Biochemist: How does a small helical binder grip a surface where greasy side chains sit among amides and charges, without burying polar groups unpartnered? The target is an XRE family transcriptional regulator from Burkholderiales.

Its sequence is: MNNLPLLGGAVNGPSFLPVDEVAKCLTYREIVRLSWAHRRVKGMTQRTLAELIGCYPSHVSDYLQSDDKPARRDLPAQRLGEWASAVGNWGVQQWLNRQANLTIMEEVIAQRAA

The starting minibinder is: SGKSAKELREEALAETQAEYKEVLATKNDVASNISKLKVLRDKIRKSEPERSKRINALIKYLEGFREHTAAMLKELAAEIKRLQ

Backbone model:
């Protein structure tokens, strides 16, 4: 049976988060929490997310803790693709691309100021 | 309310085309950033080695994202063709 596309979401890939919300995140951990908050399936639990990305539930709990203690694990680069697929958004990748843009702009400004 | 099947298909096509444009713009921006970051990474390798290393890590993340946007564009293009 073919999967005729339903209107408004014919491809079930991750969506982009609003640019202004991504821009408000100052740290990697902040965008990871925002990405989780925007998960497509609102009933998804952290345990289900851990199963989908192939890690222990305690690792997902660490990624999402707001206390940002040094001992907390961060979402590793190797799981970014699976994370995006599981939560349904590119928020973390969008934020990383924004960091790239900011880094490039800082160099341009520094060159002109010298 | 009461939209015809034709009207619903036309709306889906327009929405999918808009998504295609957004993803394409993102892929192009990411590719541009990768190119510029590679130049910077190499330029500062000796003078700021730790910063160069961090920039290289960012490049690797962005290369993965570019691959995902490329795959997404292929799927969106196929869907646009099916909706036409």
């Amino acid at each position: 049976m073919n999967n005729l596309p339903l209107l408004g979401g014919a491809v079930n890939g991750p969506s982009f988060l609003p640019v202004d919300e991504v821009a408000k995140c100052l740290t990697y951990r902040e965008i990871v929490r925002l990405s989780w908050a925007h998960r497509r399936v609102k009933g998804m639990t952290q345990r289900t997310l851990a199963e989908l990305i192939g890690c222990y539930p305690s690792h997902v709990s660490d990624y999402l803790q707001s206390d940002d203690k040094p001992a907390r694990r961060d979402l590793p680069a190797q799981r970014l693709g699976e994370w995006a697929s599981a939560v349904g958004n590119w928020g973390v990748q969008q934020w990383l691309n924004r960091q790239a843009n900011l880094t490039i702009m800082e160099e341009v400004i520094a060159q002109r100021a010298a | 309310s009461g939209k015809s099947a034709k009207e619903l298909r036309e709306e889906a096509l327009a929405e999918t085309q808009a998504e295609y444009k957004e993803v394409l713009a993102t892929k192009n921006d990411v590719a541009s950033n990768i190119s510029k970051l590679k130049v910077l990474r190499d330029k500062i390798r000796k003078s700021e080695p730790e910063r160069s290393k961090r920039i290289n890590a960012l490049i690797k993340y962005l290369e993965g994202f570019r691959e995902h946007t490329a795959a997404m564009l292929k799927e969106l293009a196929a869907e646009i063709k099916r909706l036409q």

Structural biologist: It has to match both shape and polarity. All structures and outcomes here are computed, not measured, and real binding may differ. Each variant is compared with the baseline, the best design so far.

Biochemist: Binder L58, in helix 2, rests against target L96 and A100. What is the expected affinity change for L58V?

Structural biologist: A large predicted decrease, so leucine stays. No reliable bound arrangement emerges, leaving no contacts to inspect. Valine is shorter and less suited to helices, so it probably fills this hydrophobic patch poorly.

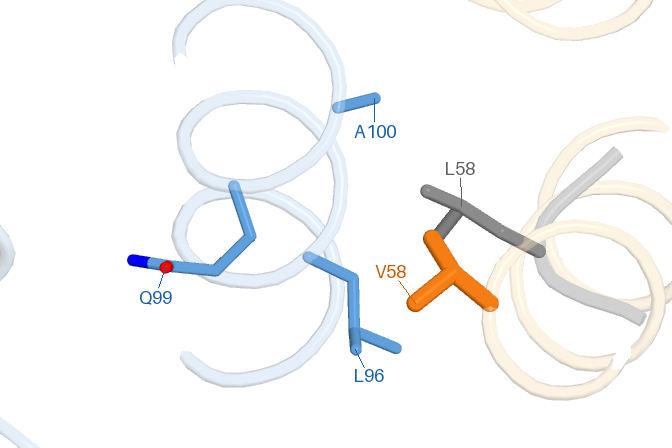
L58V near target L96, Q99 and A100, with the old side chain gray, the new one orange and target residues blue. In every panel, a dashed line is a polar contact in that particular model; the text follows the consensus of the predictions, so the two can differ.

Biochemist: Binder D29, in helix 1, hydrogen-bonds to target N97. If D29Q were made, would binding suffer?

Structural biologist: No, predicted binding holds steady. Glutamine keeps that bond, suggesting the negative charge is dispensable. The baseline retains D29.

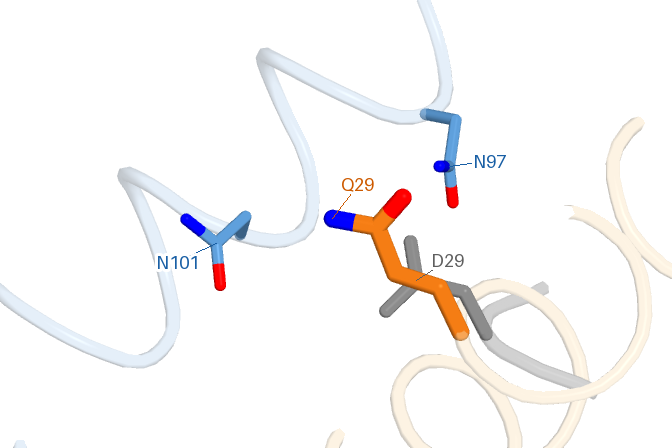
D29Q beside target N97 and N101.

Biochemist: Binder E22, in helix 1, lies against target F16. Is my colleague right that E22D binds more poorly?

Structural biologist: No, modelled binding is comparable, and E22 stays. The shorter aspartate has no lasting contact with the target, so that touch probably contributes little.

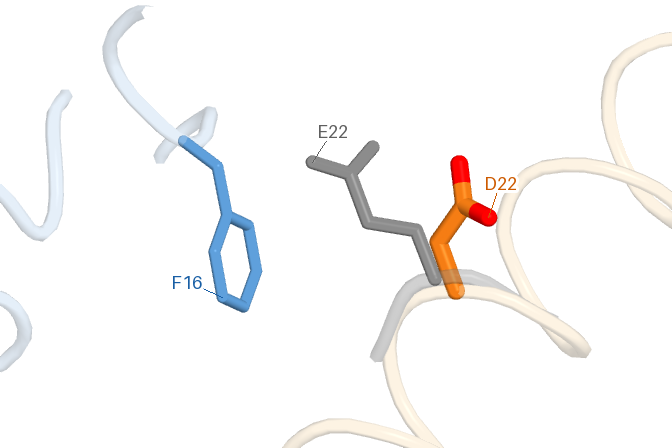
E22D beside target F16.

Biochemist: Binder E15, in helix 1, makes no consistent target contact. With E15A, would the binder hold on more firmly?

Structural biologist: Yes, far more firmly in the prediction, and E15A joins the baseline. Alanine makes no consistent contact either, so contacts don't explain this. It may stabilise the helix or remove an unfavorable charge.

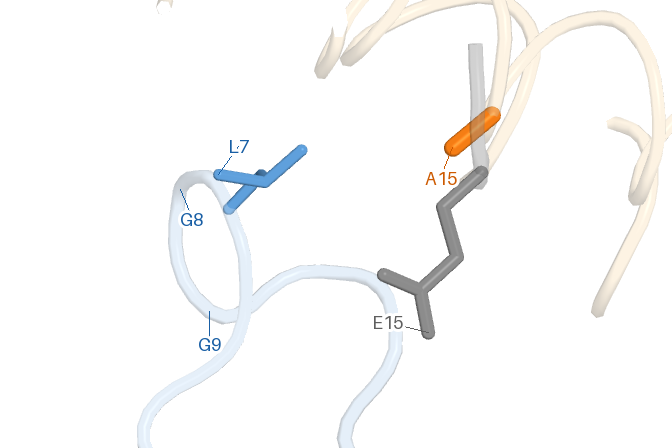
E15A with target L7, G8 and G9.

Biochemist: Back to binder D29 and its hydrogen bond to target N97. How would you characterise the outcome of D29A?

Structural biologist: Impaired binding is predicted, so D29 remains. Alanine only grazes N97, and its side chain cannot hydrogen-bond. Since glutamine is tolerated, a polar partner for N97 seems to be what matters.

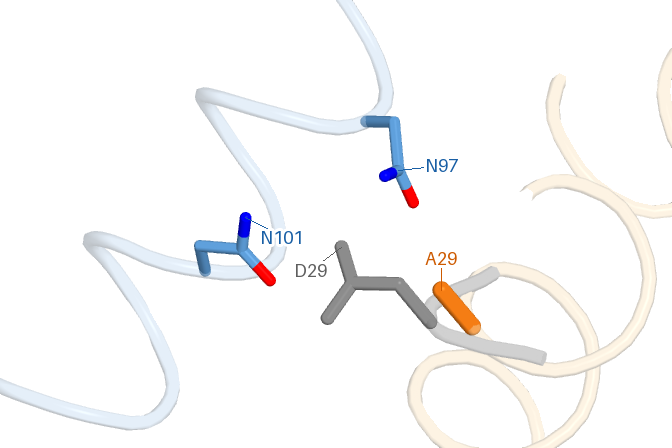
D29A beside target N97 and N101.

Biochemist: Binder H68, in helix 2, leans on target W90. Suppose H68E were present. Would this be a poorer binder?

Structural biologist: No, it is predicted to be a better one, and H68E is carried forward. Glutamate still touches W90 and adds hydrogen bonds to target Q93 and the backbone of G81, while binder M72 gains contact with target G13. The carboxylate plausibly suits the hydrogen-bond donors around the tryptophan.

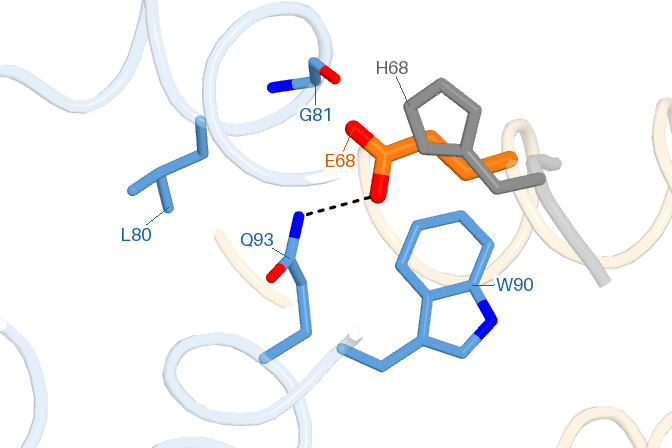
H68E among target L80, G81, W90 and Q93.

Biochemist: Binder Y61, in helix 2, contacts target A77, L80 and L96. What should Y61A do to affinity?

Structural biologist: An increase is expected, so Y61A enters the baseline. Alanine only skims those residues, but target W90 gains packing from binder V23 and T69 and a hydrogen bond from binder E68. The salt bridge from binder R51 to target E107 is lost. Removing the bulky ring may let the helices settle better around W90.

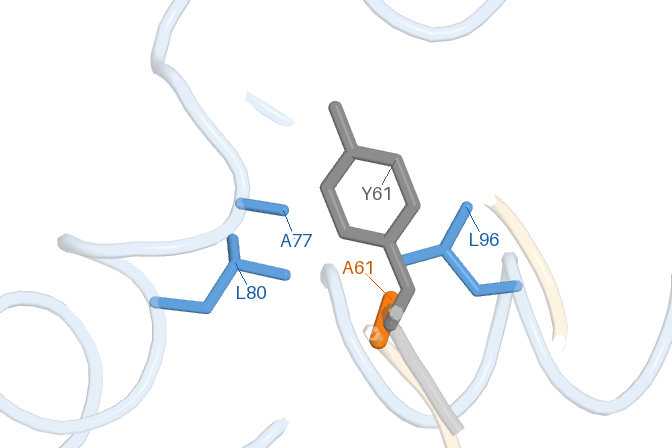
Y61A facing target A77, L80 and L96.

Biochemist: Binder E19, in helix 1, has no regular partner on the target. Would binding suffer with E19W?

Structural biologist: No, computed binding stays level. Tryptophan reaches target V11 and G13, but this loop may be too exposed to reward the contact. E19 stays.

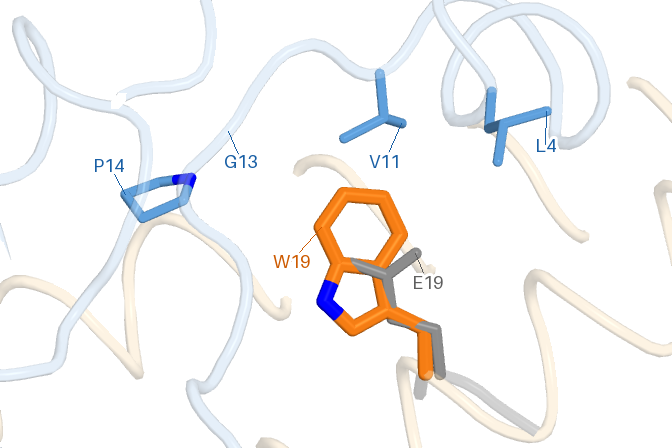
E19W with target L4, V11, G13 and P14.

Biochemist: Binder T16, in helix 1, also lacks a stable target contact. My colleague thinks T16F weakens binding. What is your opinion?

Structural biologist: Predicted binding is comparable, so T16 remains. The new ring meets target L4 and V11, and binder R51 regains its salt bridge with target E107. Extra contacts apparently need not bring a net gain.

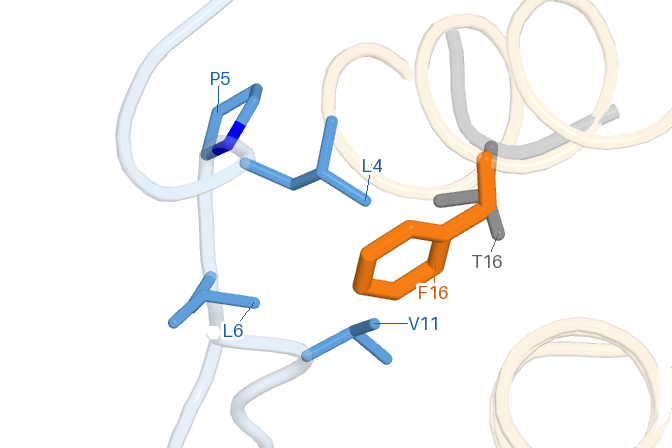
T16F with target L4, P5, L6 and V11.

Biochemist: Binder E22 still sits against target F16. Would E22Y give a firmer hold?

Structural biologist: No, the modelled hold is about as firm as before, and E22 is kept. Tyrosine also contacts F16, while binder V23 loses touch with target W90. With aspartate tolerated too, this position looks permissive.

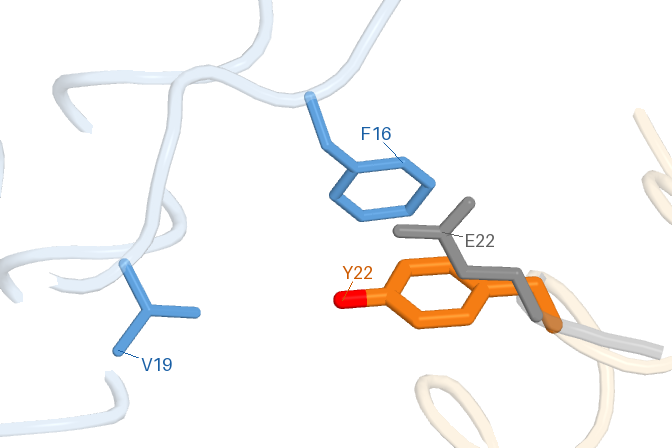
E22Y near target F16 and V19.

Biochemist: Binder L76, in helix 2, rests on target V11. Characterise the outcome of L76V.

Structural biologist: Essentially unchanged binding is predicted, and L76 stays. Valine just brushes target A10 and V11, while binder L8 picks up target L4. Either that compensates, or close packing matters less here than at binder position 58.

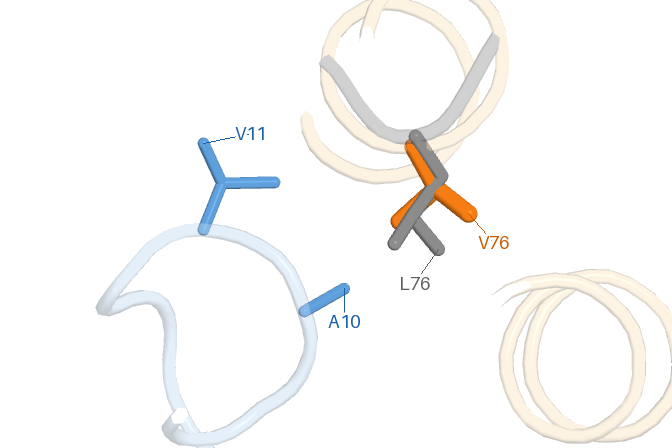
L76V beside target A10 and V11.

Biochemist: Binder L83, near the end of helix 2, has no persistent target contact. Suppose it became L83F. Would the binder be poorer?

Structural biologist: No, about as good by prediction. Phenylalanine lies against target L7, perhaps too peripheral a contact to matter. The baseline keeps leucine.

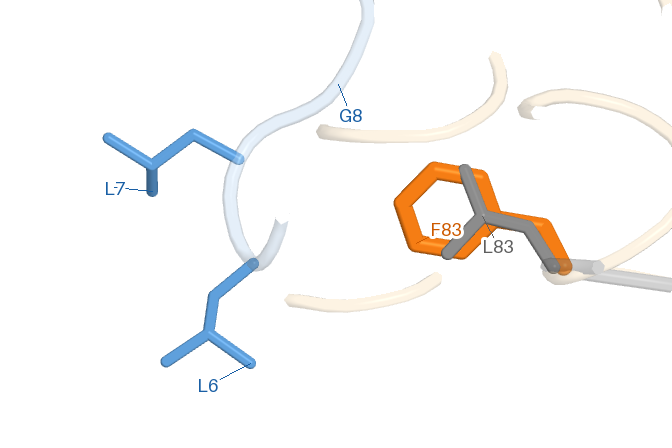
L83F near target L6, L7 and G8.

Biochemist: Binder E79, in helix 2, touches target V11. What affinity change is expected for E79Q?

Structural biologist: None to speak of in the prediction, so E79 stays. Glutamine keeps the V11 contact and hydrogen-bonds to the backbone of target G9, which may merely replace a bond to water.

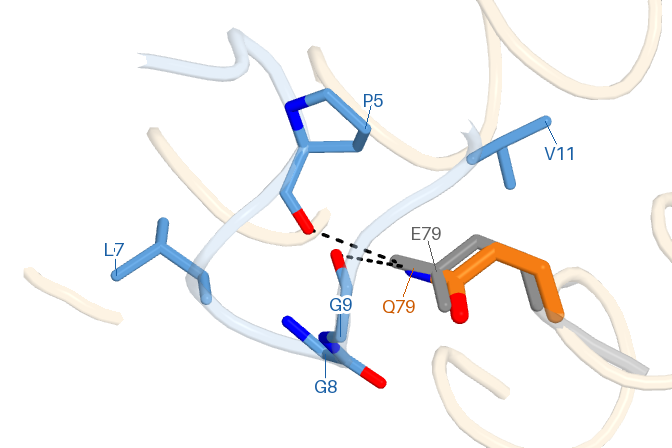
E79Q with target P5, L7, G8, G9 and V11.

Biochemist: Binder R82, in helix 2, scarcely reaches target L7. If R82K were made, would binding suffer?

Structural biologist: No, it is expected to hold steady. Lysine preserves the charge and loses a faint contact that probably offers little. R82 remains.

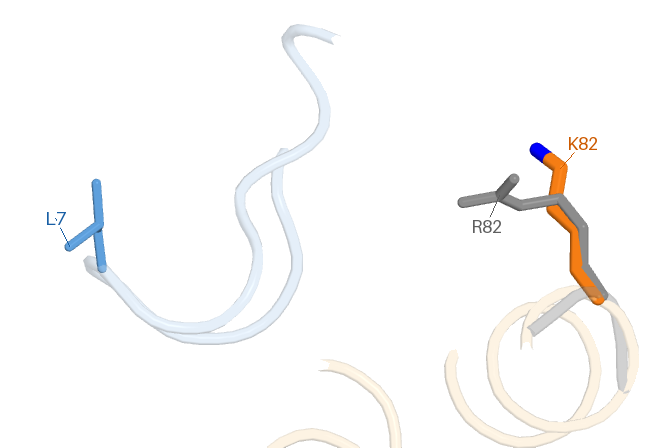
R82K near target L7.

Biochemist: Binder F65, in helix 2, nestles against target W90 and Q93. Is it true, as my colleague suspects, that F65Y binds more poorly?

Structural biologist: No, computed binding is similar, and F65 stays. Tyrosine keeps both contacts, while binder E68 gains packing against target Q93 and a hydrogen bond to the backbone of target G81. The shared aromatic ring likely does the work.

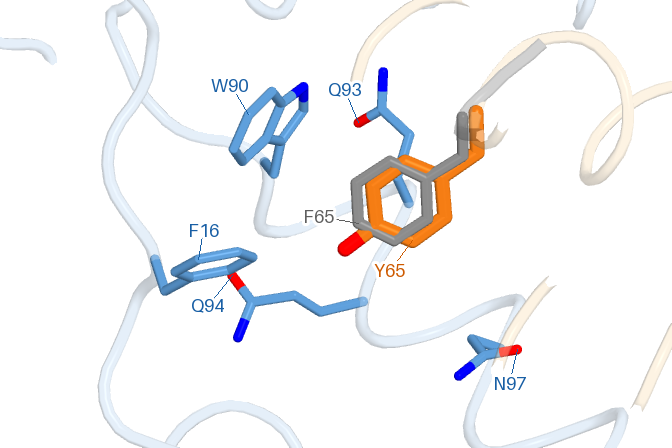
F65Y among target F16, W90, Q93, Q94 and N97.

Biochemist: Return to binder L83, which has no settled target partner. Would L83E hold the target more firmly?

Structural biologist: No, about as firmly in the model, so it isn't adopted. Glutamate only grazes target G9. Leucine, phenylalanine and glutamate fare alike, suggesting this position lies outside the working interface.

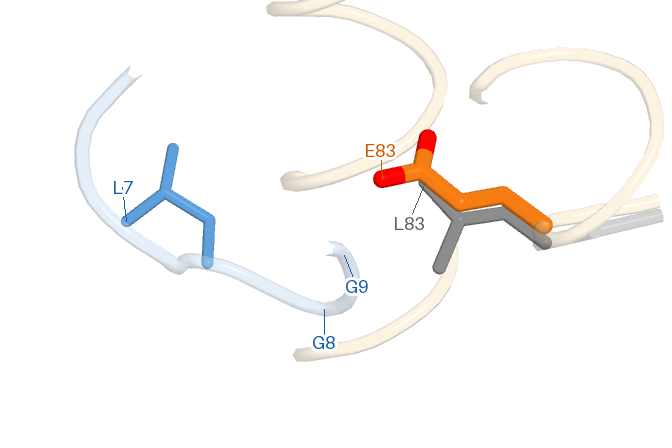
L83E near target L7, G8 and G9.

Biochemist: Which design comes out best overall?

Structural biologist: The one carrying E15A, H68E and Y61A. It is predicted to bind far better than the start, with a confidently modelled interface.

Its sequence is: SGKSAKELREEALAATQAEYKEVLATKNDVASNISKLKVLRDKIRKSEPERSKRINALIKALEGFREETAAMLKELAAEIKRLQ

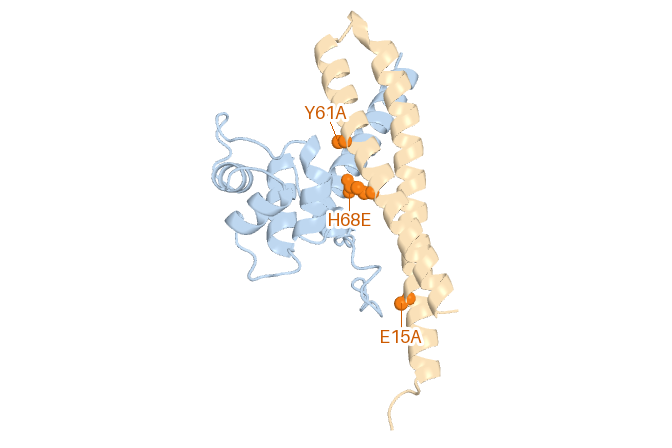
The whole final complex, with the target pale blue, the binder pale orange and the side chains changed by E15A, Y61A and H68E as orange spheres.

Biochemist: So what does this target want from a binder?

Structural biologist: The predictions favor a hydrophobic core with well-placed polar partners. Binder L37, L58 and L62 together cover target L96, A100, T103 and I104, while binder V23, F65, T69 and M72 surround target W90. Among these, position 58 prefers leucine to valine and 65 accepts phenylalanine or tyrosine; the others are inferred from contacts alone.

On the polar side, they favor aspartate or glutamine at binder position 29, bonding to target N97 alongside binder N33, and glutamate at 68, bonding to target W90 and Q93. Alanine is preferred at binder positions 15 and 61, whereas added contacts with the target's N-terminal loop bring no clear predicted gain. They argue against shortening binder L58, removing the hydrogen bond at 29, or keeping glutamate at 15 and a bulky tyrosine at 61.